# Side-chain swaps in a minibinder against a Macrococcus CHAP domain-containing protein

Target sequence: MKYAYSLVGNGYDFDGYFGWQCVDLSNMYYFRLFKDYLRCEGAIDIPTWNNFTNRAKVYKNTPDFLAKPGDIVVWGYGFGIDKYGKHWGHTAVVLSADLNQITVVEQNWEGGGRTFTEKATKRSHPYHQNMWFIRPIYK

Starting binder sequence: QIGELVRKLTPEQLLEAAEAAAKQEPAYGDPEEIEKLRKEYLEELGKVSKSSKGKEVLELVRNFSDSQVWAFYRHISHKLKSQ

Predicted structure:
């Protein structure tokens, strides 16, 4: 948790490509925890392209779901739409949550995808139905 | 499901949950799932809305946006688990 808060205010280019993408920030966090990478082409792929056995549980945003600090949140269809109409999704790390919203650290939420347009920023979002939460198993 | 949540909470608890859900900011949701929840809420609340607070809850829920319908389930679920 301290690590996730420490990301606010800086830009992160984890893989050296496409500037400060949202996935770059989530990968900084995931790598810190597991020394491994999230498999994805876009953020939308994260819940389904990865084997989280013994590392994390994947939760769909069901009506009774409540996020927790440390969750890696993923937005799916309808988010991160490029100029060709492809839905890349979005991802961030949850800092806190209540019953109406999550507060995350994220980058490129307001950016154009491939640019250095938004540094890692603390922002609140409502629970959109097309979200998934990847919750690390802590020991 | 919805019926158990509604029946196990007092009108005061339902009102608190409805008022909290009313503060929900707009969010995306599947219209079919939201309408299913809305119908279930109105049906189940209608069965238990004899008190003035129960009627107040029903009126609030009738006026919920789609986002508020979605949030209300989370609020009543939390109220029940907190008992």
């Amino acid at each position: 948790m301290k690590y996730a808060y420490s990301l606010v205010g800086n830009g992160y280019d984890f893989d050296g490509y496409f500037g400060w993408q949202c996935v770059d920030l989530s990968n900084m966090y995931y790598f810190r925890l597991f020394k491994d990478y999230l498999r994805c082409e876009g953020a939308i792929d994260i819940p389904t392209w990865n084997n989280f056995t013994n590392r994390a549980k994947v939760y769909k945003n069901t009506p009774d779901f409540l996020a927790k600090p440390g969750d890696i949140v993923v937005w799916g269809y309808g988010f991160g739409i490029d100029k060709y109409g492809k839905h890349w999704g979005h991802t961030a790390v949850v800092l806190s949550a209540d019953l109406n919203q999550i507060t995350v650290v994220e980058q490129n939420w307001e950016g154009g995808g491939r640019t250095f347009t938004e540094k890692a920023t603390k922002r609140s979002h409502p629970y959109h139905q097309n979200m998934w939460f990847i919750r690390p198993i802590y020991k | 499901q919805i019926g158990e949540l509604v029946r196990k909470l007092t009108p005061e608890q339902l009102l608190e949950a409805a008022e909290a859900a009313a503060k929900q900011e707009p969010a995306y949701g599947d219209p079919e799932e939201i309408e299913k929840l809305r119908k279930e809420y109105l049906e189940e609340l209608g069965k238990v809305s004899k008190s003035s607070k129960g009627k107040e809850v029903l009126e609030l829920v009738r006026n919920f946006s789609d986002s508020q319908v979605w949030a209300f389930y989370r609020h009543i679920s939390h109220k029940l688990k907190s008992q």

The site on this Macrococcus CHAP domain-containing protein consists mostly of loops. Helix 5 of the 83-residue binder lies against target Pro63, Asp64, Phe65 and Leu99. The binder's loop between helices 2 and 3 runs from target Asn100 to Pro126, His128 and Gln129.

All structures and binding changes described here are computed, not measured. Each mutant is made from and compared with the reference, the best design so far, which is initially the starting binder.

## Q24I/Y73F

Binder Gln24 rests on target Asn100 and hydrogen-bonds to its backbone, while binder Tyr73 lies against target Pro63 and Asp64. If Q24I/Y73F is made, predicted binding is far worse, and the binder cannot be placed reliably. Both swaps remove polar groups; the loss of the glutamine's hydrogen bond may matter, but neither swap is isolated.

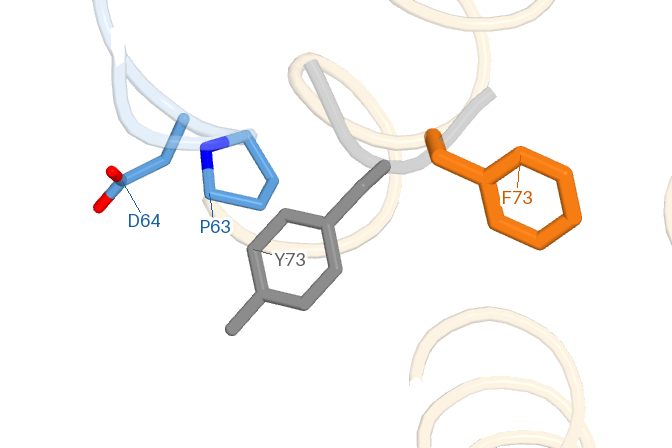
Y73F overlaid on the reference pose, with the old side chain gray, the new one orange, and target Pro63 and Asp64 blue. Here and below, any dashes link polar atoms that lie close in one sampled model; some don't hold up in repeat predictions, and the text doesn't count them.

## R74V

Binder Arg74 touches target Phe65, Leu99 and Tyr127 and hydrogen-bonds to the backbone of Pro63 and Leu99. Swapped into the reference, R74V severely impairs predicted binding. No dependable pose emerges. Valine is probably too short to span these loops, and its side chain cannot hydrogen-bond.

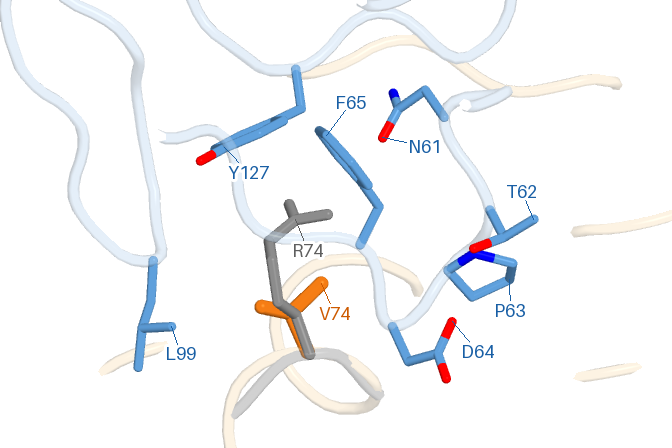
R74V overlaid on the reference pose, near target Pro63, Phe65, Leu99 and Tyr127.

## W70Y/Y73W

Binder Trp70 contacts target Pro63 and Gln129, and binder Tyr73 contacts target Pro63 and Asp64. Introducing W70Y/Y73W gives essentially no shift in predicted binding, so the reference stands. Both new rings keep those contacts, and Tyr70 adds a hydrogen bond to the backbone of target Asn61. This pair of aromatic exchanges appears tolerated.

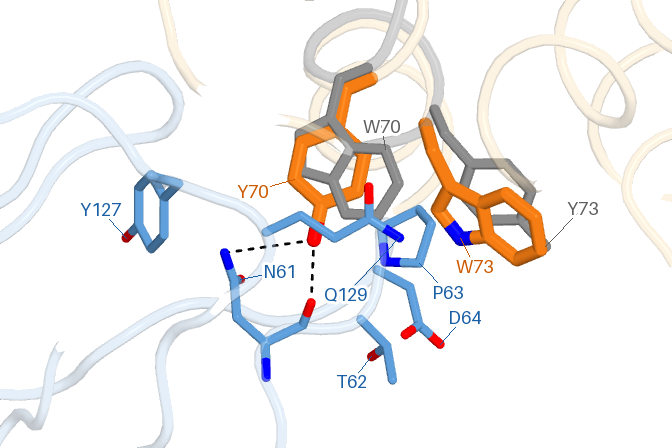
W70Y/Y73W beside target Asn61, Pro63, Asp64 and Gln129.

## R74E/S77D

Binder Arg74 bridges the target loops, while binder Ser77 only grazes target Asp64. With R74E/S77D, the binder is expected to bind far worse. Its placement is uncertain. Two new carboxylates near target Asp64 could be repelled, compounding the loss of arginine's contacts.

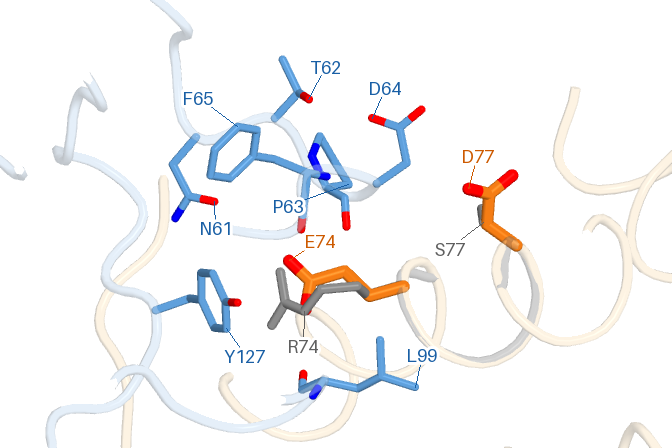
R74E/S77D overlaid on the reference pose, near target Pro63, Asp64 and Leu99.

## D30T/S77I

Binder Asp30 hydrogen-bonds through its backbone to target Gln129, and binder Ser77 sits at the edge of target Asp64. Placed in the reference, D30T/S77I sharply weakens modelled binding. There is no trustworthy pose to explain why, although either β-branched residue might disturb the local backbone.

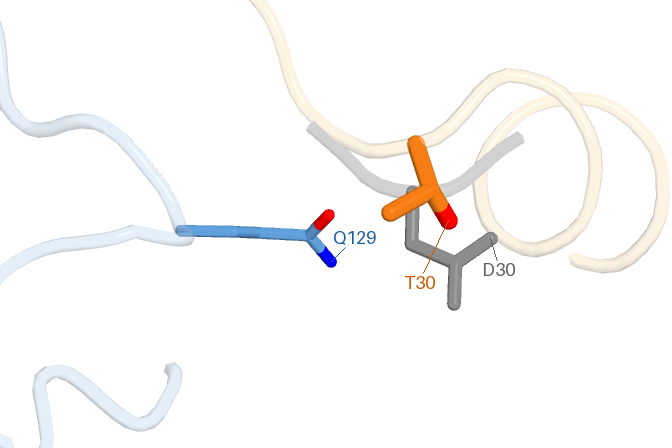
D30T beside target Gln129.

## Q24Y

Binder Gln24 offers its amide to the backbone of target Asn100. Introducing Q24Y brings a decline in predicted binding and leaves the pose unresolved. A rigid ring probably cannot reproduce the hydrogen-bond geometry of the flexible glutamine.

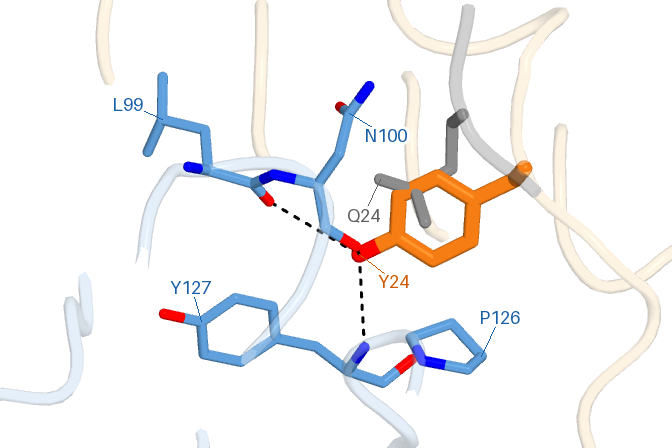
Q24Y near target Leu99, Asn100 and Pro126.

## R74P

Binder Arg74 engages target Pro63 through its backbone, besides touching target Phe65, Leu99 and Tyr127. If R74P is made, computed binding is far worse, with no reliable pose. Like valine, proline lacks arginine's reach, and it may also distort helix 5.

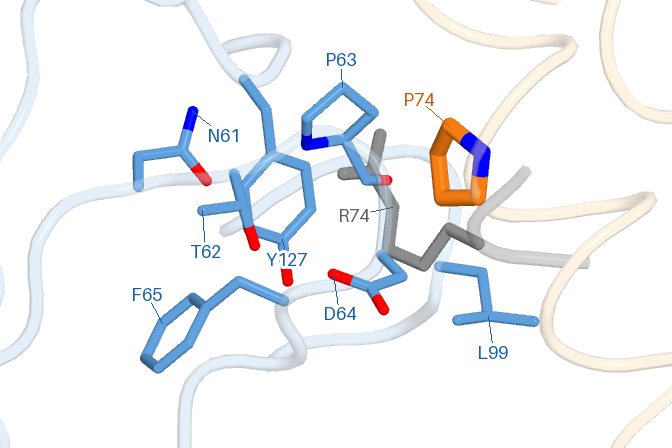
R74P among target Pro63, Phe65, Leu99 and Tyr127.

## G29V/W70Y

Binder Gly29 scarcely meets target Gln129, while binder Trp70 rests on target Pro63 and Gln129. Swapped into the reference, G29V/W70Y boosts predicted binding, and both swaps are carried forward.

Val29 still only brushes Gln129. Tyr70 gives up Pro63 but hydrogen-bonds to the backbone of target Asn61. Binder Arg74 gains bonds to target Asn61 and the Thr62 backbone and settles against Pro63, losing its bond to Leu99. The smaller ring may let the arginine rearrange, or valine may stiffen the loop; neither swap can be credited alone.

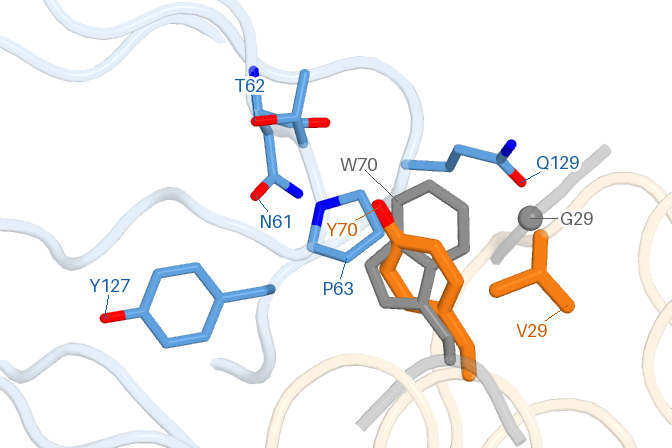
G29V/W70Y with target Asn61, Thr62, Pro63 and Gln129.

## V29H/H78L

Binder Val29 skims target Gln129. Binder His78 hydrogen-bonds to the backbone of target Pro63, Asp64 and Phe65 and leans on Asp64 and Leu99. Introducing V29H/H78L produces a steep drop in predicted binding. His29 lies against Gln129, but Leu78 keeps only Leu99. The lost hydrogen bonds may contribute, as may the added bulk at position 29.

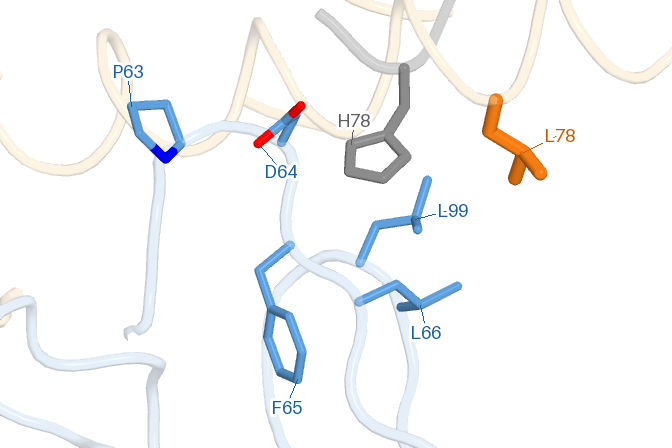
H78L near target Asp64, Phe65 and Leu99.

## E25H/V29L

Binder Glu25 and Val29 make glancing contact with target Pro126 and Gln129, respectively. With E25H/V29L, the binder is predicted to bind far worse. His25 stays peripheral, while Leu29 rests on Gln129 and binder Tyr70 loses that contact. Binder Arg74 loses its bond to target Thr62 and its packing against Pro63. Leucine may crowd its neighbours, though the charge removed at position 25 could also matter.

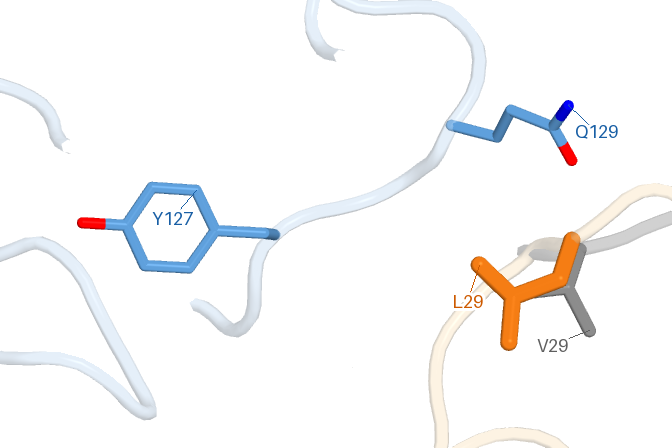
V29L beside target Tyr127 and Gln129.

## Y28F/R74N

Binder Tyr28 touches target Phe79, His128 and Asn130, with backbone bonds to His128 and Gln129. Binder Arg74 hydrogen-bonds to target Asn61, Thr62 and Phe65. Swapped into the reference, Y28F/R74N greatly impairs modelled binding, and no pose is convincing. Shortening residue 74 is the likelier cause, given the single swaps there, but Y28F may contribute.

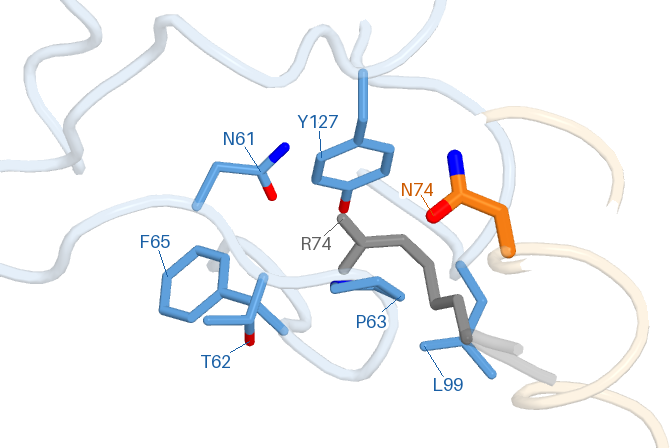
R74N among target Asn61, Thr62, Phe65 and Tyr127.

## H78N

Binder His78 bonds to the target backbone from Pro63 to Phe65 and touches target Leu99. Introducing H78N causes a large decline in predicted binding, with no settled pose. Asparagine can also hydrogen-bond, so polarity alone seems insufficient without the ring's reach and surface.

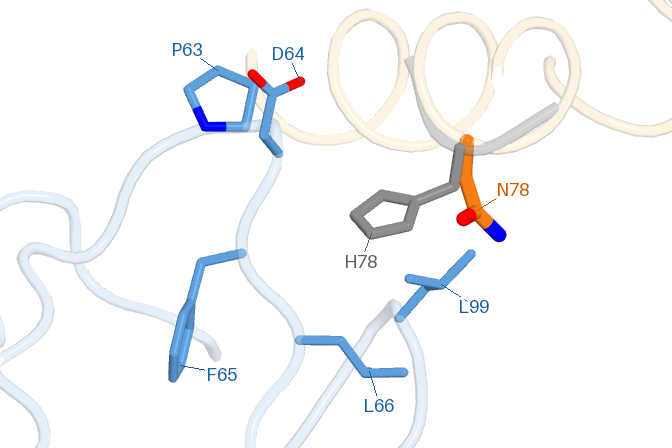
H78N overlaid on the reference pose, near target Asp64, Phe65 and Leu99.

## E33L

Binder Glu33, on helix 3, hydrogen-bonds to target Gln129. If E33L is made, the binder is expected to bind worse. Leucine hardly reaches Gln129, and binder His78 loses contacts with target Pro63 and Asp64. Removing the hydrogen-bond acceptor probably loosens the fit beyond its immediate surroundings.

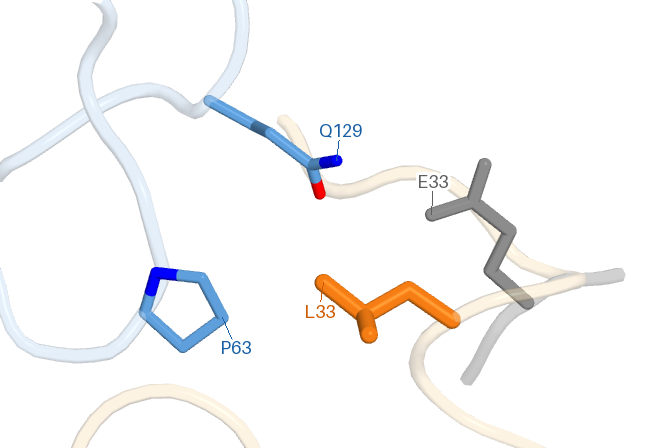
E33L with target Pro63 and Gln129.

## H78Y

Binder His78 sits between target Leu99 and the backbone around Asp64. Swapped into the reference, H78Y strongly boosts predicted binding and is carried forward.

Tyr78 gives up histidine's hydrogen bonds and lies against target Leu66 and Leu99. Binder Arg74 regains its bond to the Leu99 backbone, and binder Val29 closes on target Gln129. Covering the leucines with a larger aromatic face appears to outweigh the lost polar contacts.

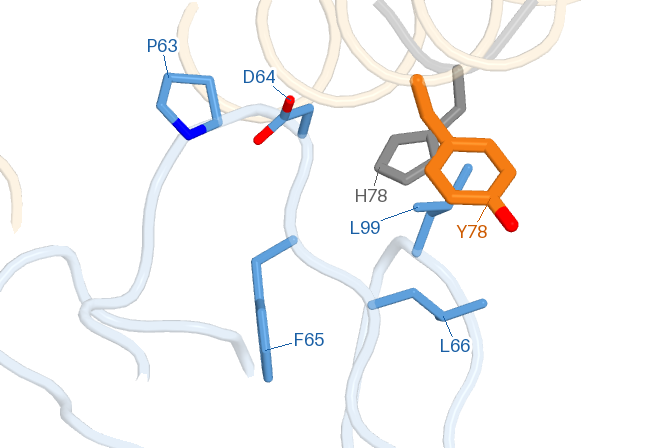
H78Y near target Asp64, Leu66 and Leu99.

## Y78Q

Binder Tyr78 covers target Leu66 and Leu99. Introducing Y78Q yields a large fall in computed binding. Gln78 keeps Leu99 and bonds to the backbone of target Asp64, but loses Leu66. This suggests that a hydrogen bond is a poor substitute for broad nonpolar contact here.

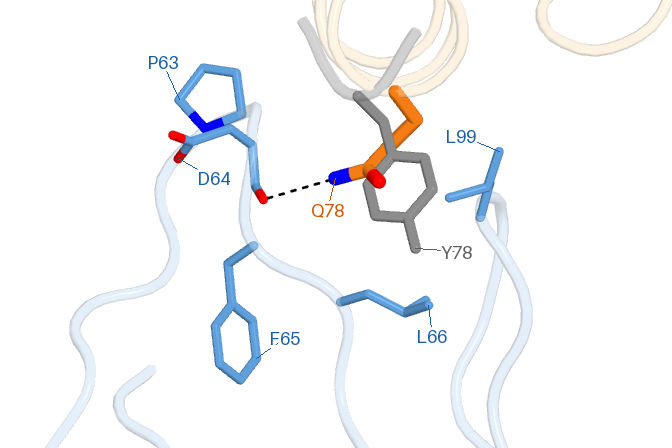
Y78Q near target Asp64, Leu66 and Leu99.

## V29K/Y70H

Binder Val29 and Tyr70 both touch target Gln129, and Tyr70 hydrogen-bonds to target Asn61. If V29K/Y70H is made, predicted binding is far worse. Lys29 finds no stable partner, His70 merely grazes target Tyr127, and binder Tyr28 loses its backbone bonds to target His128 and Gln129. Either swap could be unseating the binder loop.

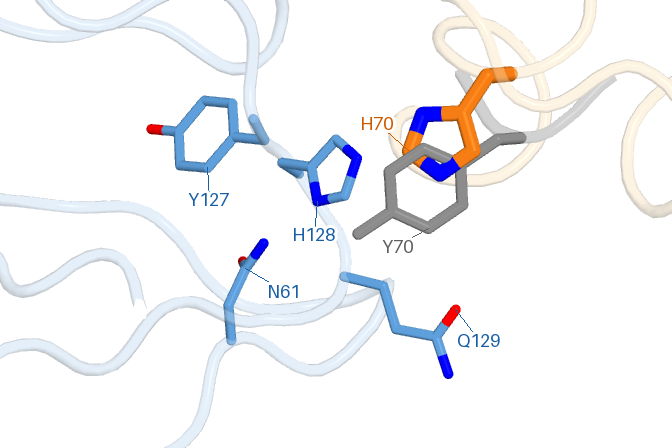
Y70H with target Asn61, Tyr127 and Gln129.

## Y28V/Y73W

Binder Tyr28 lies against target Phe79, His128 and Asn130, and binder Tyr73 against target Pro63. Placed in the reference, Y28V/Y73W improves predicted binding, and both swaps are carried forward.

Val28 loses Asn130 but keeps the other contacts and the backbone bonds, while Trp73 stays on Pro63. Binder Gln24 adds a bond to target Asn100, and binder Tyr70 reaches target Tyr127. Valine may favor an extended loop backbone, and tryptophan may cover the proline better, but their contributions are not separated.

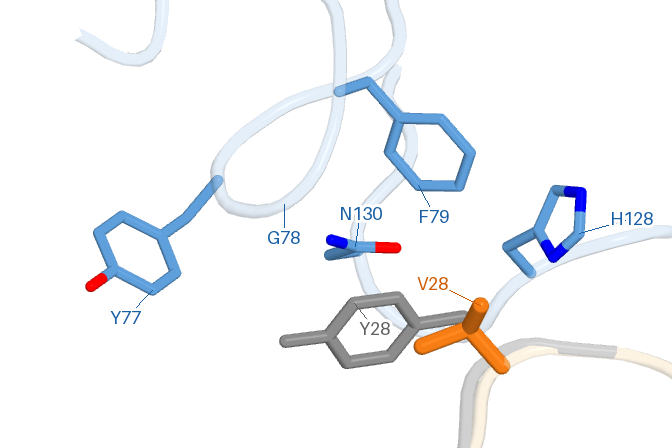
Y28V beside target Phe79, His128 and Asn130.

## V28L/Y78K

Binder Val28 contacts target Phe79 and His128, and binder Tyr78 contacts target Leu66 and Leu99. Introducing V28L/Y78K brings a sharp decline in modelled binding. Leu28 preserves valine's contacts, whereas Lys78 loses Leu66. A new salt bridge between binder Lys81 and target Asp64 does not compensate. Loss of the ring is the likelier cause, as with Y78Q.

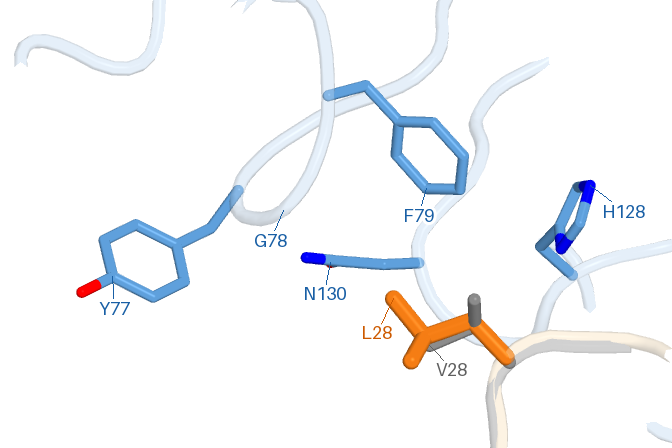
V28L beside target Phe79 and His128.

## V29A/D30L

Binder Val29 rests on target Gln129, which also bonds to the backbone of binder Asp30. With V29A/D30L, the binder is predicted to bind worse. Ala29 touches target His128 and takes over binder Val28's backbone bond to Gln129, while binder Leu30 and Glu33 make no bond to that residue. One or both swaps seem to shift the loop's register.

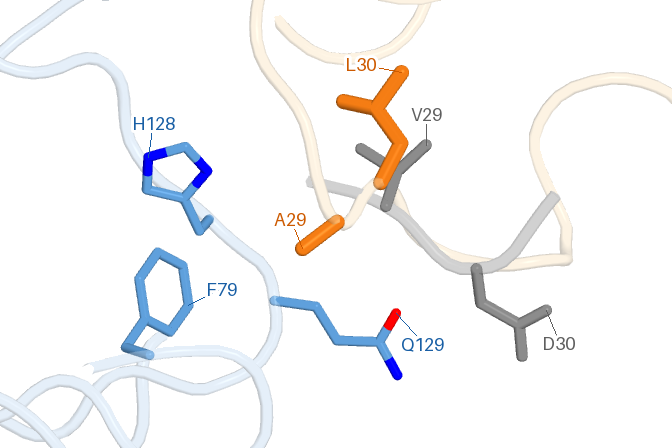
V29A/D30L with target Phe79, His128 and Gln129.

## The design carrying Y28V/G29V/W70Y/Y73W/H78Y

The best design overall combines G29V/W70Y, H78Y and Y28V/Y73W, and is predicted to bind far better than the starting binder.

Final binder sequence: QIGELVRKLTPEQLLEAAEAAAKQEPAVVDPEEIEKLRKEYLEELGKVSKSSKGKEVLELVRNFSDSQVYAFWRHISYKLKSQ

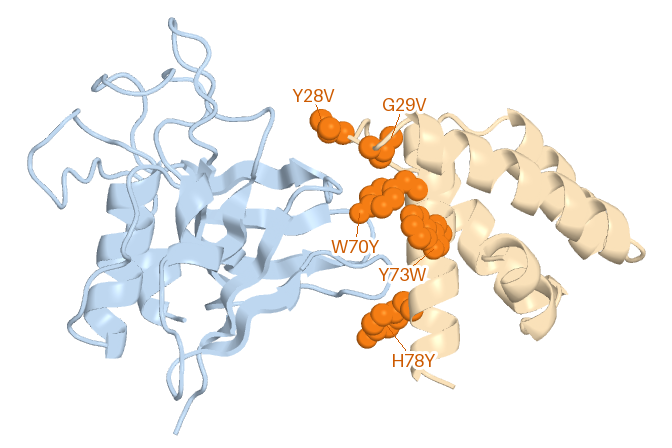
The final complex, with the target pale blue, the binder pale orange and the side chains that differ from the start as orange spheres.

## What this target wants from a binder

On binder helix 5, the predictions favor arginine at position 74, long enough to hydrogen-bond to target Asn61 and the backbone of Thr62, Phe65 and Leu99. They also favor tyrosine at position 78, covering target Leu66 and Leu99; this is the one gain traced to a single swap. Aromatic residues suit binder positions 70 and 73, with tyrosine reaching target Asn61 and tryptophan covering target Pro63, though that evidence comes from paired swaps.

Along the binder loop, the predictions favor preserving backbone hydrogen bonds to target His128 and Gln129. Compact valines at positions 28 and 29, followed by Asp30, fit this arrangement. Polar side chains flank it, with binder Gln24 bonding to target Asn100 and binder Glu33 to target Gln129.

The predictions disfavor shortening binder Arg74, placing a nonaromatic residue at 78, or replacing Gln24 or Glu33 with more hydrophobic residues. Paired swaps also caution against residues larger than valine at 29 and acidic side chains facing target Asp64.